The target was a type II toxin-antitoxin system RelE/ParE family toxin from Rhodospirillales, one of a class of bacterial toxins normally held in check by a partner antitoxin. The site posed a mixed chemical problem. Two target helices offered a greasy strip (Leu13, Ile29, Ile32) broken up by small or polar residues (Gly17, Ala21, Pro25, Ser26), with charges around it: Glu14 and Asp18 on one helix, Arg36 on the other. Beside them, strand residues Arg2, Ile3 and Phe5 added a charge, a backbone edge and an aromatic ring. A binder had to cover the grease, fit closely where the surface was small, and answer the charges. Both the complexes and the verdicts on binding described here were computed from models; nothing was measured.

Target sequence: MRITFSPAAQTDLEEIGDAIASDNPSRAISFIQEIRQHCDAIVTAPRAAPERNDLAPGLRMLVHGNYLIFYRILDREIRIERVLHGARNILALLG

Starting binder, a 70-residue minibinder: MIREELEKILDEFEEAAKKNPKLRKAFYEAEEFFTKLFDELDDDDDDDDTYYFFFILLLSIIRRLIRRAA

The predicted pose of the binder on its target:
């Protein structure tokens, strides 16, 4: 089973990386590495994270620091749908 | 090749880090991340979109850091 990133999730990570880099260049790079490692861990237990069907059908959510990683389990892949700061208005951003 | 592009940008980043101490740790983090990505690709399969995305993302961040330091 493979991990993929939706276009929105790719944009999310670019924006987060740029925002961190403006204040802390090395942290921007280590953050992306941490996200990659956390996403890789999903493959070992794809159904461990709670479903958030209240936000969208089949959506699952992981916590990574102050960020939330949203993903779905698809036929042969796990697709990361969004990566969002936990203080954001999640319903508006997913809607 | 994306690997060759990252190697070139890492050389440029190293030069920027000599001029800007704020970038020294970032350069070492980038070099370590690049190495880990290639070590984890220690199979012959290069169709993995996940590795491609992280190479592109790393490249984008490094380019922005170099531009801001210049």
């Amino acid at each position: 089973m493979r991990i993929t990133f939706s276009p929105a999730a790719q944009t999310d990570l670019e924006e987060i990386g740029d925002a961190i880099a403006s204040d802390n260049p090395s942290r921007a790079i280590s953050f992306i590495q941490e996200i990659r490692q956390h996403c890789d861990a999903i493959v070992t237990a794809p159904r461990a994270a709670p479903e958030r069907n209240d936000l969208a059908p089949g959506l699952r959510m992981l916590v990574h620091g102050n960020y939330l990683i949203f993903y779905r389990i698809l036929d042969r892949e796990i697709r990361i749908e969004r990566v969002l700061h936990g203080a954001r208005n999640i319903l508006a951003l997913l809607g | 090749m994306i690997r060759e592009e990252l190697e070139k940008i890492l050389d440029e980043f190293e030069e920027a880090a000599k001029k800007n101490p704020k970038l020294r740790k970032a350069f070492y983090e980038a070099e370590e991340f690049f190495t880990k990505l290639f070590d984890e690709l220690d199979d012959d399969d290069d169709d993995d979109d996940t590795y491609y995305f992280f190479f592109i993302l790393l490249l984008s961040i490094i380019r922005r850091l170099i531009r801001r330091a210049a």

In the starting model, two binder helices did most of the work. The second helix laid Leu23, Lys25, Ala26, Glu29, Ala30, Phe33, Leu37 and Glu40 along the target from Pro25 to Arg36. The third ran from Thr50, which hydrogen-bonded to the backbone of target Ile3, through Phe53, Phe54, Leu57, Leu58 and Ile61 to Arg64, Leu65 and Arg68. Each mutant below was compared with the parent sequence, meaning the best design up to that point.

The first mutant carried glutamine in place of Glu40, on the binder's second helix. Against the parent sequence, it was predicted to be equivalent, so the parent stayed as it was. Glu40 had formed a salt bridge with target Arg36 while sitting near the like-charged target Asp40. Glutamine kept a hydrogen bond to Arg36 without the charge. Losing the attraction to Arg36 may have been offset by losing the repulsion from Asp40.

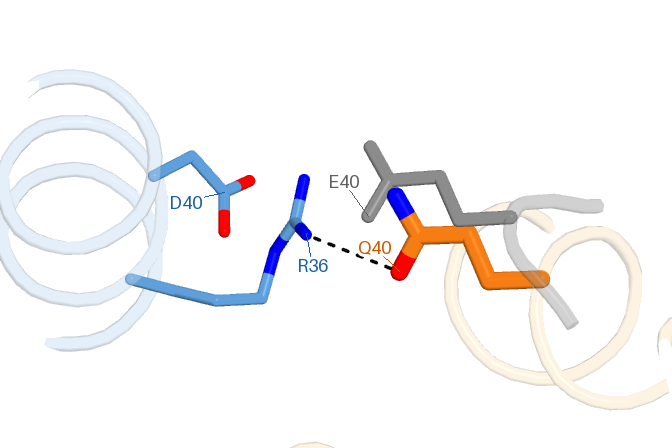
Glutamine in place of Glu40, with the old side chain in gray, the new one in orange, and target residues Arg36 and Asp40 in blue. Only one of the repeated predictions is pictured each time, with dashes for its possible hydrogen bonds; only those that persist from model to model count as bonds in the text.

The next mutant combined two edits on the third helix: isoleucine in place of Leu57 and isoleucine in place of Leu65. Its modelled binding outperformed that of the parent sequence, and both edits were carried forward. Leu57 had rested on target Leu13, Glu14 and Ile32; Ile57 touched Gln10, Glu14 and Ile32. At 65, contact with Pro25 widened to include Ala21. The branched side chains may have suited this surface better, but the pair was tested together, so neither edit could claim the gain.

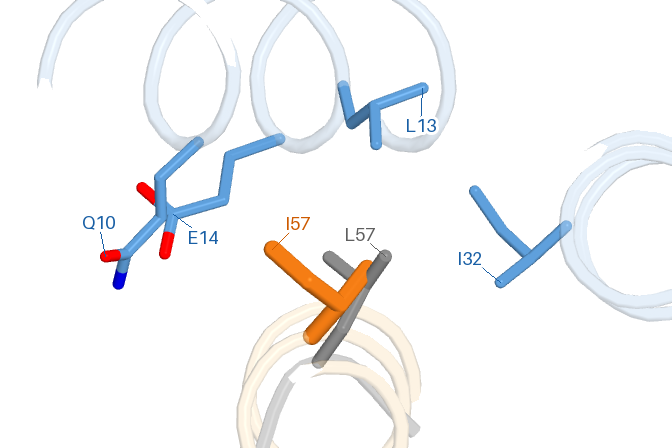
Isoleucine in place of Leu57, with target residues Gln10, Leu13, Glu14 and Ile32.

Tryptophan in place of Phe54 came next, also on the third helix. The edit was expected to raise affinity for the target, and it joined the parent sequence. Phe54 had already lain across target Phe5, Ile32, Ile35 and Arg36. Tryptophan kept all of these and reached Leu13 as well. Its larger aromatic surface probably covered more of the greasy patch.

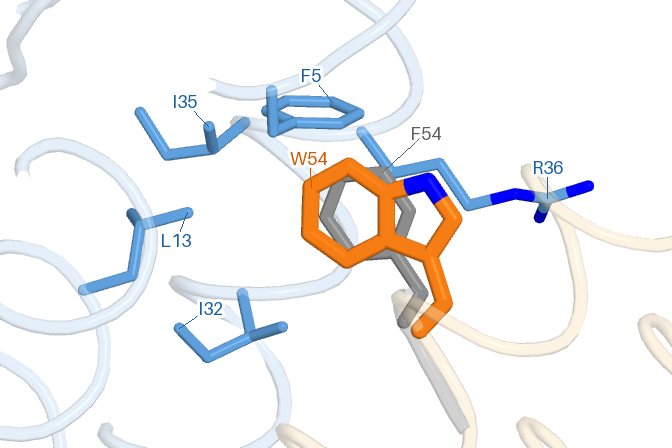
Tryptophan in place of Phe54, with target residues Phe5, Leu13, Ile32, Ile35 and Arg36.

Near the end of the third helix, a mutant placed tyrosine in place of Arg68. Grafting this edit onto the parent sequence was predicted to leave its grip on the target unchanged, and the parent was kept. Arg68 had made a salt bridge with target Asp18, hydrogen-bonded to that residue's backbone and rested on Ser22. Tyrosine gave up the salt bridge, but it hydrogen-bonded to Asp18 and lay against Ala21 and Ser22. The added ring contact plausibly made up for the lost charge pairing.

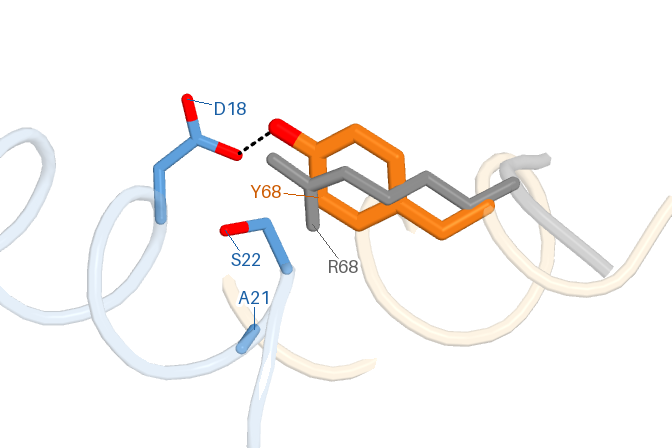
Tyrosine in place of Arg68, with target residues Asp18, Ala21 and Ser22.

Another mutant put serine in place of Ile61, in the middle of the third helix's contact face. Its bond with the target was predicted to be as strong as the parent sequence's, and the parent did not change. Ile61 had sat against target Gly17 and Ile32, whereas the small, polar serine only grazed Ala28, Ile29 and Ile32. Such a loss of greasy contact would often cost binding. Here neighboring contacts shifted, with binder Ala30 and Ile65 both now meeting Ile29, and that may have compensated.

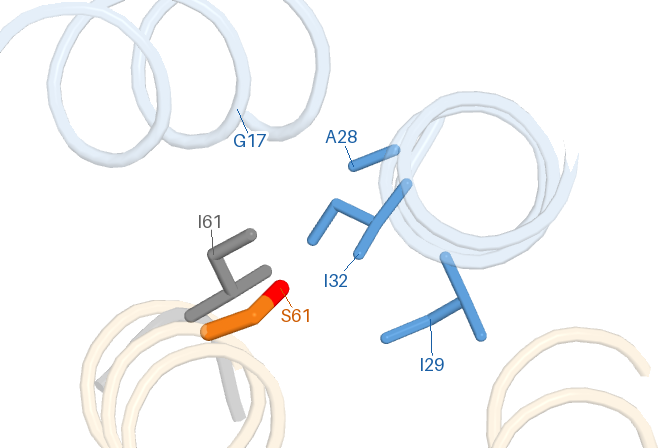
Serine in place of Ile61, with target residues Gly17, Ala28, Ile29 and Ile32.

The same position was then given leucine in place of Ile61. Against the parent sequence, the mutant was predicted to be equivalent, and it was not carried forward. Leucine held on to Gly17 and exchanged Ile32 for Ala28 and Ile29. With a polar and a greasy replacement both making no predicted difference, position 61 seemed to depend little on the exact side chain.

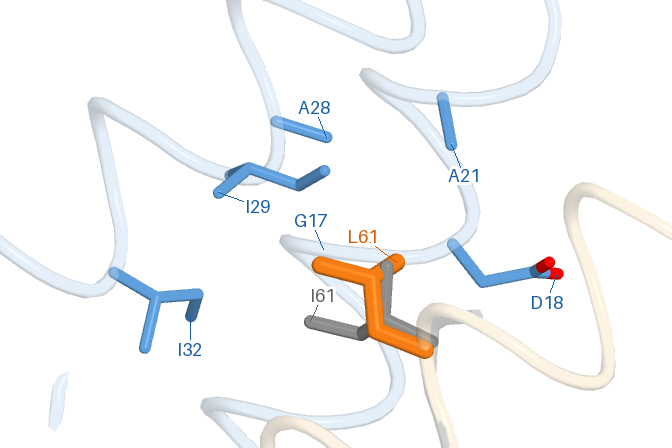
Leucine in place of Ile61, with target residues Gly17, Asp18, Ala21, Ala28, Ile29 and Ile32.

On the second helix, aspartate in place of Ala26 was modelled next. This mutant's predicted binding underperformed the parent sequence by a wide margin, and the edit was dropped. Ala26 had nestled against target Pro25 and Ser26. Aspartate still touched both and even added a hydrogen bond to the backbone of Ser26, yet binder Leu23 lost its contact with Pro25 and Lys25 lost its contact with Ser26. A bulkier, charged group probably disturbed a close fit, at a price that one hydrogen bond did not repay.

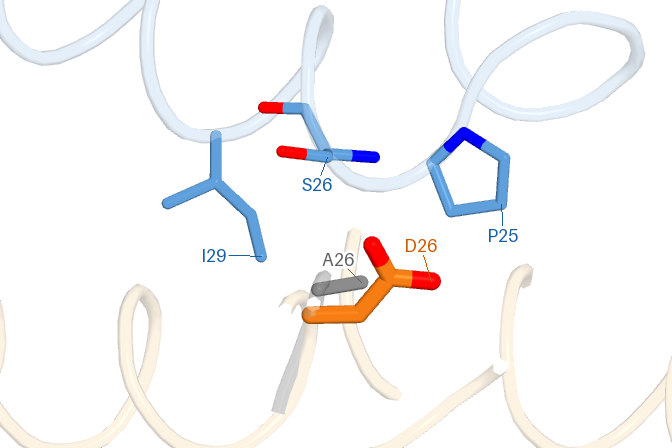
Aspartate in place of Ala26, with target residues Pro25, Ser26 and Ile29.

Attention returned to position 40, this time with aspartate in place of Glu40. The edit was expected to leave affinity for the target intact, and the parent sequence stood. The shorter acid still formed the salt bridge with target Arg36. Together with the earlier glutamine result, this suggested that several polar partners could satisfy that arginine.

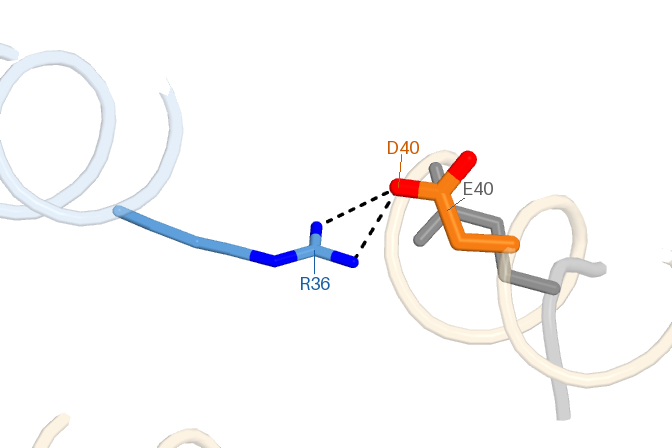
Aspartate in place of Glu40, with target residue Arg36.

The next mutant paired two edits on the second helix: glycine in place of Ala26 and phenylalanine in place of Leu37. Grafting them onto the parent sequence was predicted to loosen its grip on the target, so neither was kept. Glycine made only glancing contact with Ser26 and Ile29, and Phe37 lost the hold Leu37 had on target Arg36. Both losses fit the poorer prediction, but the pair could not show which mattered more.

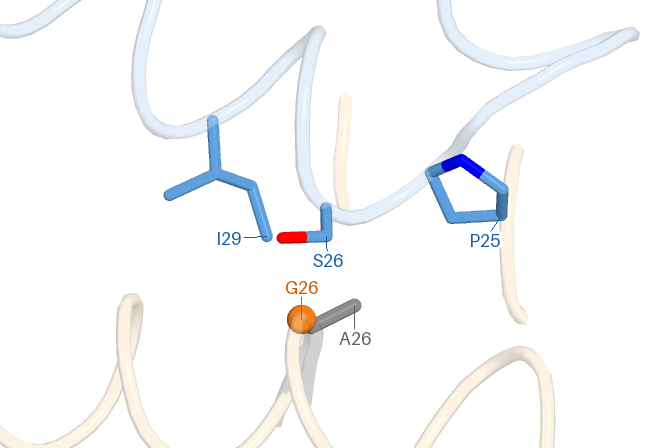
Glycine in place of Ala26, with target residues Pro25, Ser26 and Ile29.

Then came asparagine in place of Glu31, a second-helix residue with no lasting contact with the target. In this mutant, the bond with the target was predicted to be stronger than in the parent sequence, and the edit was carried forward. Asn31 did not touch the target either. Elsewhere, binder Glu29 gained a hydrogen bond to Ser26 and Ala30 met Ile29, while Phe13 and Leu58 let go of Ile29. These mixed shifts did not clearly explain the gain.

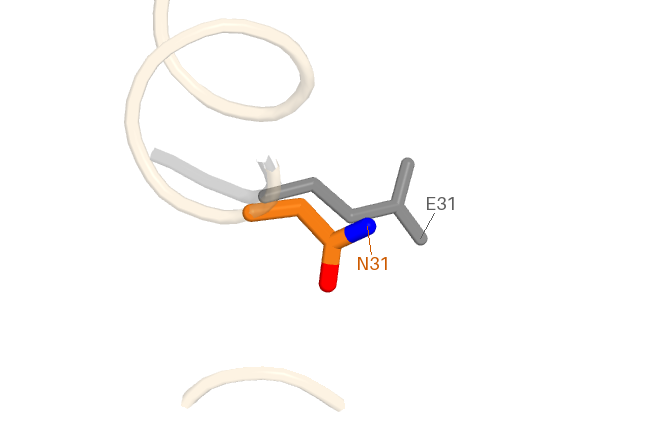
Asparagine in place of Glu31, with no target residue close enough to be drawn.

Another double mutant carried leucine in place of Glu29, on the second helix, and asparagine in place of Asp47, in the loop before the third. Against the parent sequence, it was predicted to be equivalent, and the parent remained. Leu29 lost the hydrogen bond to target Ser26 but lay against both Ser26 and Ile29. Asn47 lost the salt bridge that Asp47 had made with target Arg2. The added greasy contact may have balanced the lost polar ones, though the separate effects stayed hidden.

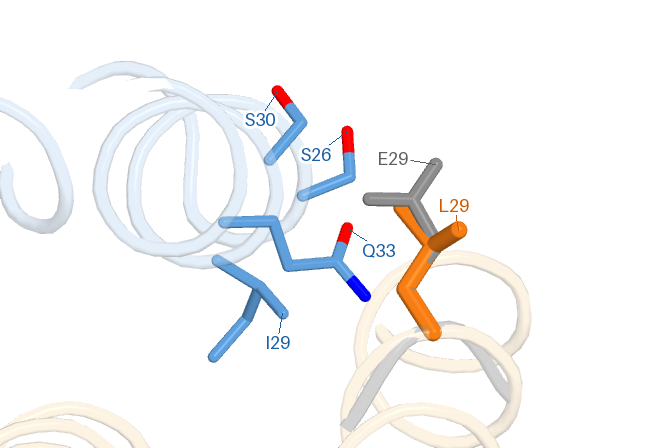
Leucine in place of Glu29, with target residues Ser26, Ile29, Ser30 and Gln33.

One mutant undid part of an earlier change, with leucine in place of Ile57. Its modelled binding underperformed the parent sequence, so isoleucine stayed. Leucine recovered contacts with target Leu13 and Glu14 and kept Ile32, but gave up Gln10. Around it, binder Trp54 lost Leu13, Ser60 lost Glu14, and Asp47 lost its salt bridge with Arg2. The differently shaped side chain may have cost its neighbors more than it gained. This single edit supported isoleucine at 57 in its own right.

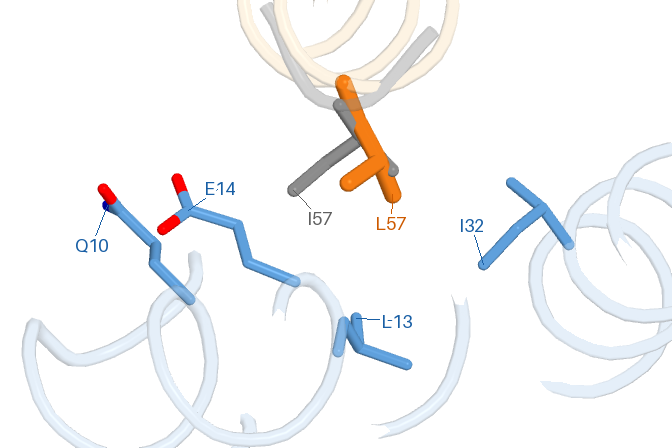
Leucine in place of Ile57, with target residues Gln10, Leu13, Glu14 and Ile32.

The following mutant had leucine in place of both Ile57 and Ile61. The pair was expected to lower affinity for the target, and the parent sequence was retained. Leu57 again met Leu13, Glu14 and Ile32, while Leu61 touched Gly17, Ala28 and Ile29. Trp54 again lost Leu13. Since leucine at 61 alone had made no predicted difference in an earlier parent, the change at 57 was the likelier source of the harm.

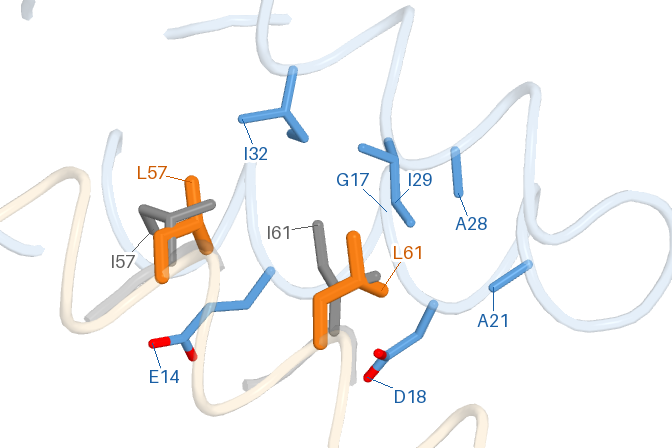
Leucine in place of Ile57 and Ile61, with target residues Glu14, Gly17, Asp18, Ala21, Ala28, Ile29 and Ile32.

Two more second-helix edits were modelled together: glycine in place of Ala30 and serine in place of Phe33. Grafting them onto the parent sequence was predicted to loosen its grip on the target severely, and both were dropped. Phe33 had covered target Ile32, Gln33 and Arg36; serine kept only Gln33. Gly30 merely brushed Ile29. The loss of a large aromatic surface probably weighed heavily, although the pairing left the shares unresolved.

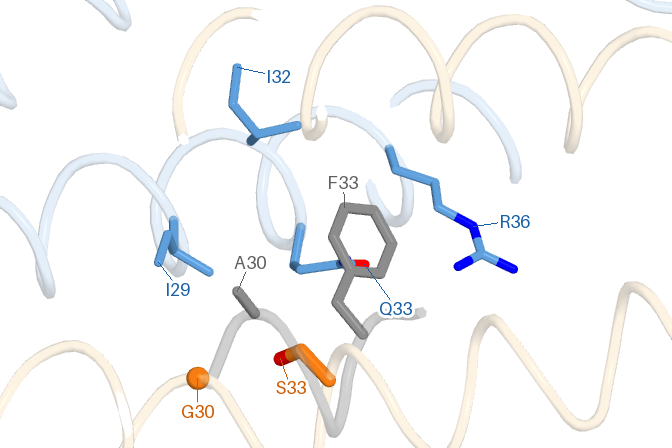
Glycine in place of Ala30 and serine in place of Phe33, with target residues Ile29, Ile32, Gln33 and Arg36.

Position 54 was revisited with phenylalanine in place of Trp54. The bond with the target was predicted to be weaker than in the parent sequence, which kept its tryptophan. The smaller ring still lay on Phe5, Ile32, Ile35 and Arg36 but no longer reached Leu13. This mirrored the earlier gain and strengthened the case for the larger aromatic.

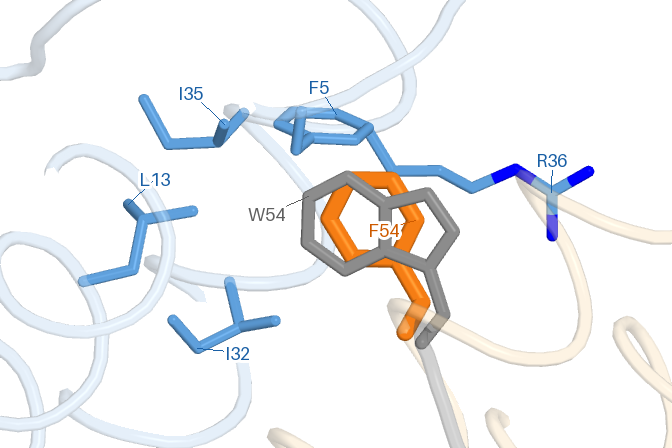
Phenylalanine in place of Trp54, with target residues Phe5, Leu13, Ile32, Ile35 and Arg36.

Position 26 was tried again, now with isoleucine in place of Ala26. Against the parent sequence, the mutant was predicted to be far weaker, and it was rejected. Isoleucine kept Pro25 but lost Ser26, and once more Leu23 and Lys25 lost their target contacts. The larger side chain was probably too bulky for this spot.

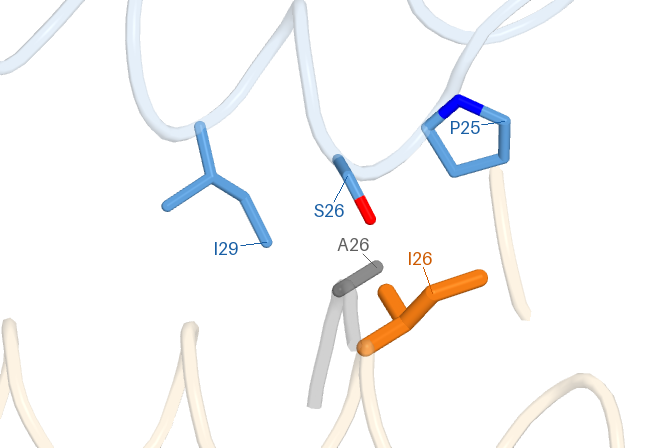
Isoleucine in place of Ala26, with target residues Pro25, Ser26 and Ile29.

A slightly smaller branched residue followed, with valine in place of Ala26. This mutant's predicted binding also underperformed the parent sequence, and alanine stayed. Valine touched both Pro25 and Ser26, yet Leu23 and Lys25 again lost their partners and Glu29 lost Ile29. Bulk again seemed the likeliest fault.

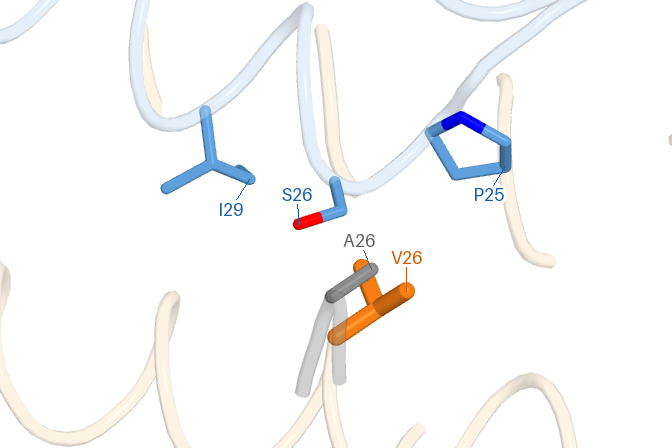
Valine in place of Ala26, with target residues Pro25, Ser26 and Ile29.

The best design was therefore the parent sequence that already stood, with Trp54, Ile57, Ile65 and Asn31. It was predicted to bind far better than the starting binder.

Final binder: MIREELEKILDEFEEAAKKNPKLRKAFYEANEFFTKLFDELDDDDDDDDTYYFWFIILLSIIRRIIRRAA

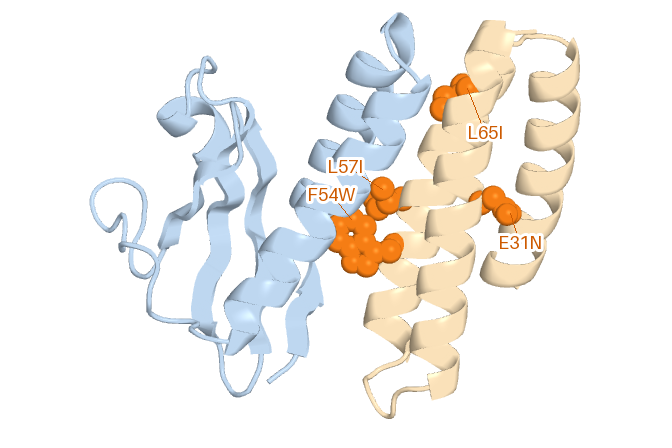
The whole final complex, with the target in pale blue, the binder in pale orange, and the side chains that differ from the start as orange spheres.

Taken together, the predictions favored a binder that matched this target's changes in texture. Over Phe5, Leu13, Ile32, Ile35 and Arg36, they favored a broad aromatic at binder position 54, with tryptophan ahead of phenylalanine in both directions. Beside it, position 57 favored isoleucine over leucine. Isoleucine at 65 was tested only alongside that change, so its own value stayed open. Phe33 appeared to be a second aromatic anchor, though its loss was modelled only together with that of Ala30.

Against Pro25 and Ser26, position 26 called for alanine. Aspartate, valine and isoleucine were all predicted to do harm, and glycine fared poorly in its pair, so both added bulk and, less certainly, an empty space were best avoided there. Around the rim, target Arg36 accepted glutamate, aspartate or glutamine at position 40, and Asp18 accepted arginine or tyrosine at 68. Position 61 tolerated serine and leucine alike. Asparagine at 31 was favored for reasons the contacts did not reveal. Thr50, Phe53 and Arg64 also met the target in the final model, but they were never varied, so their importance remained an assumption.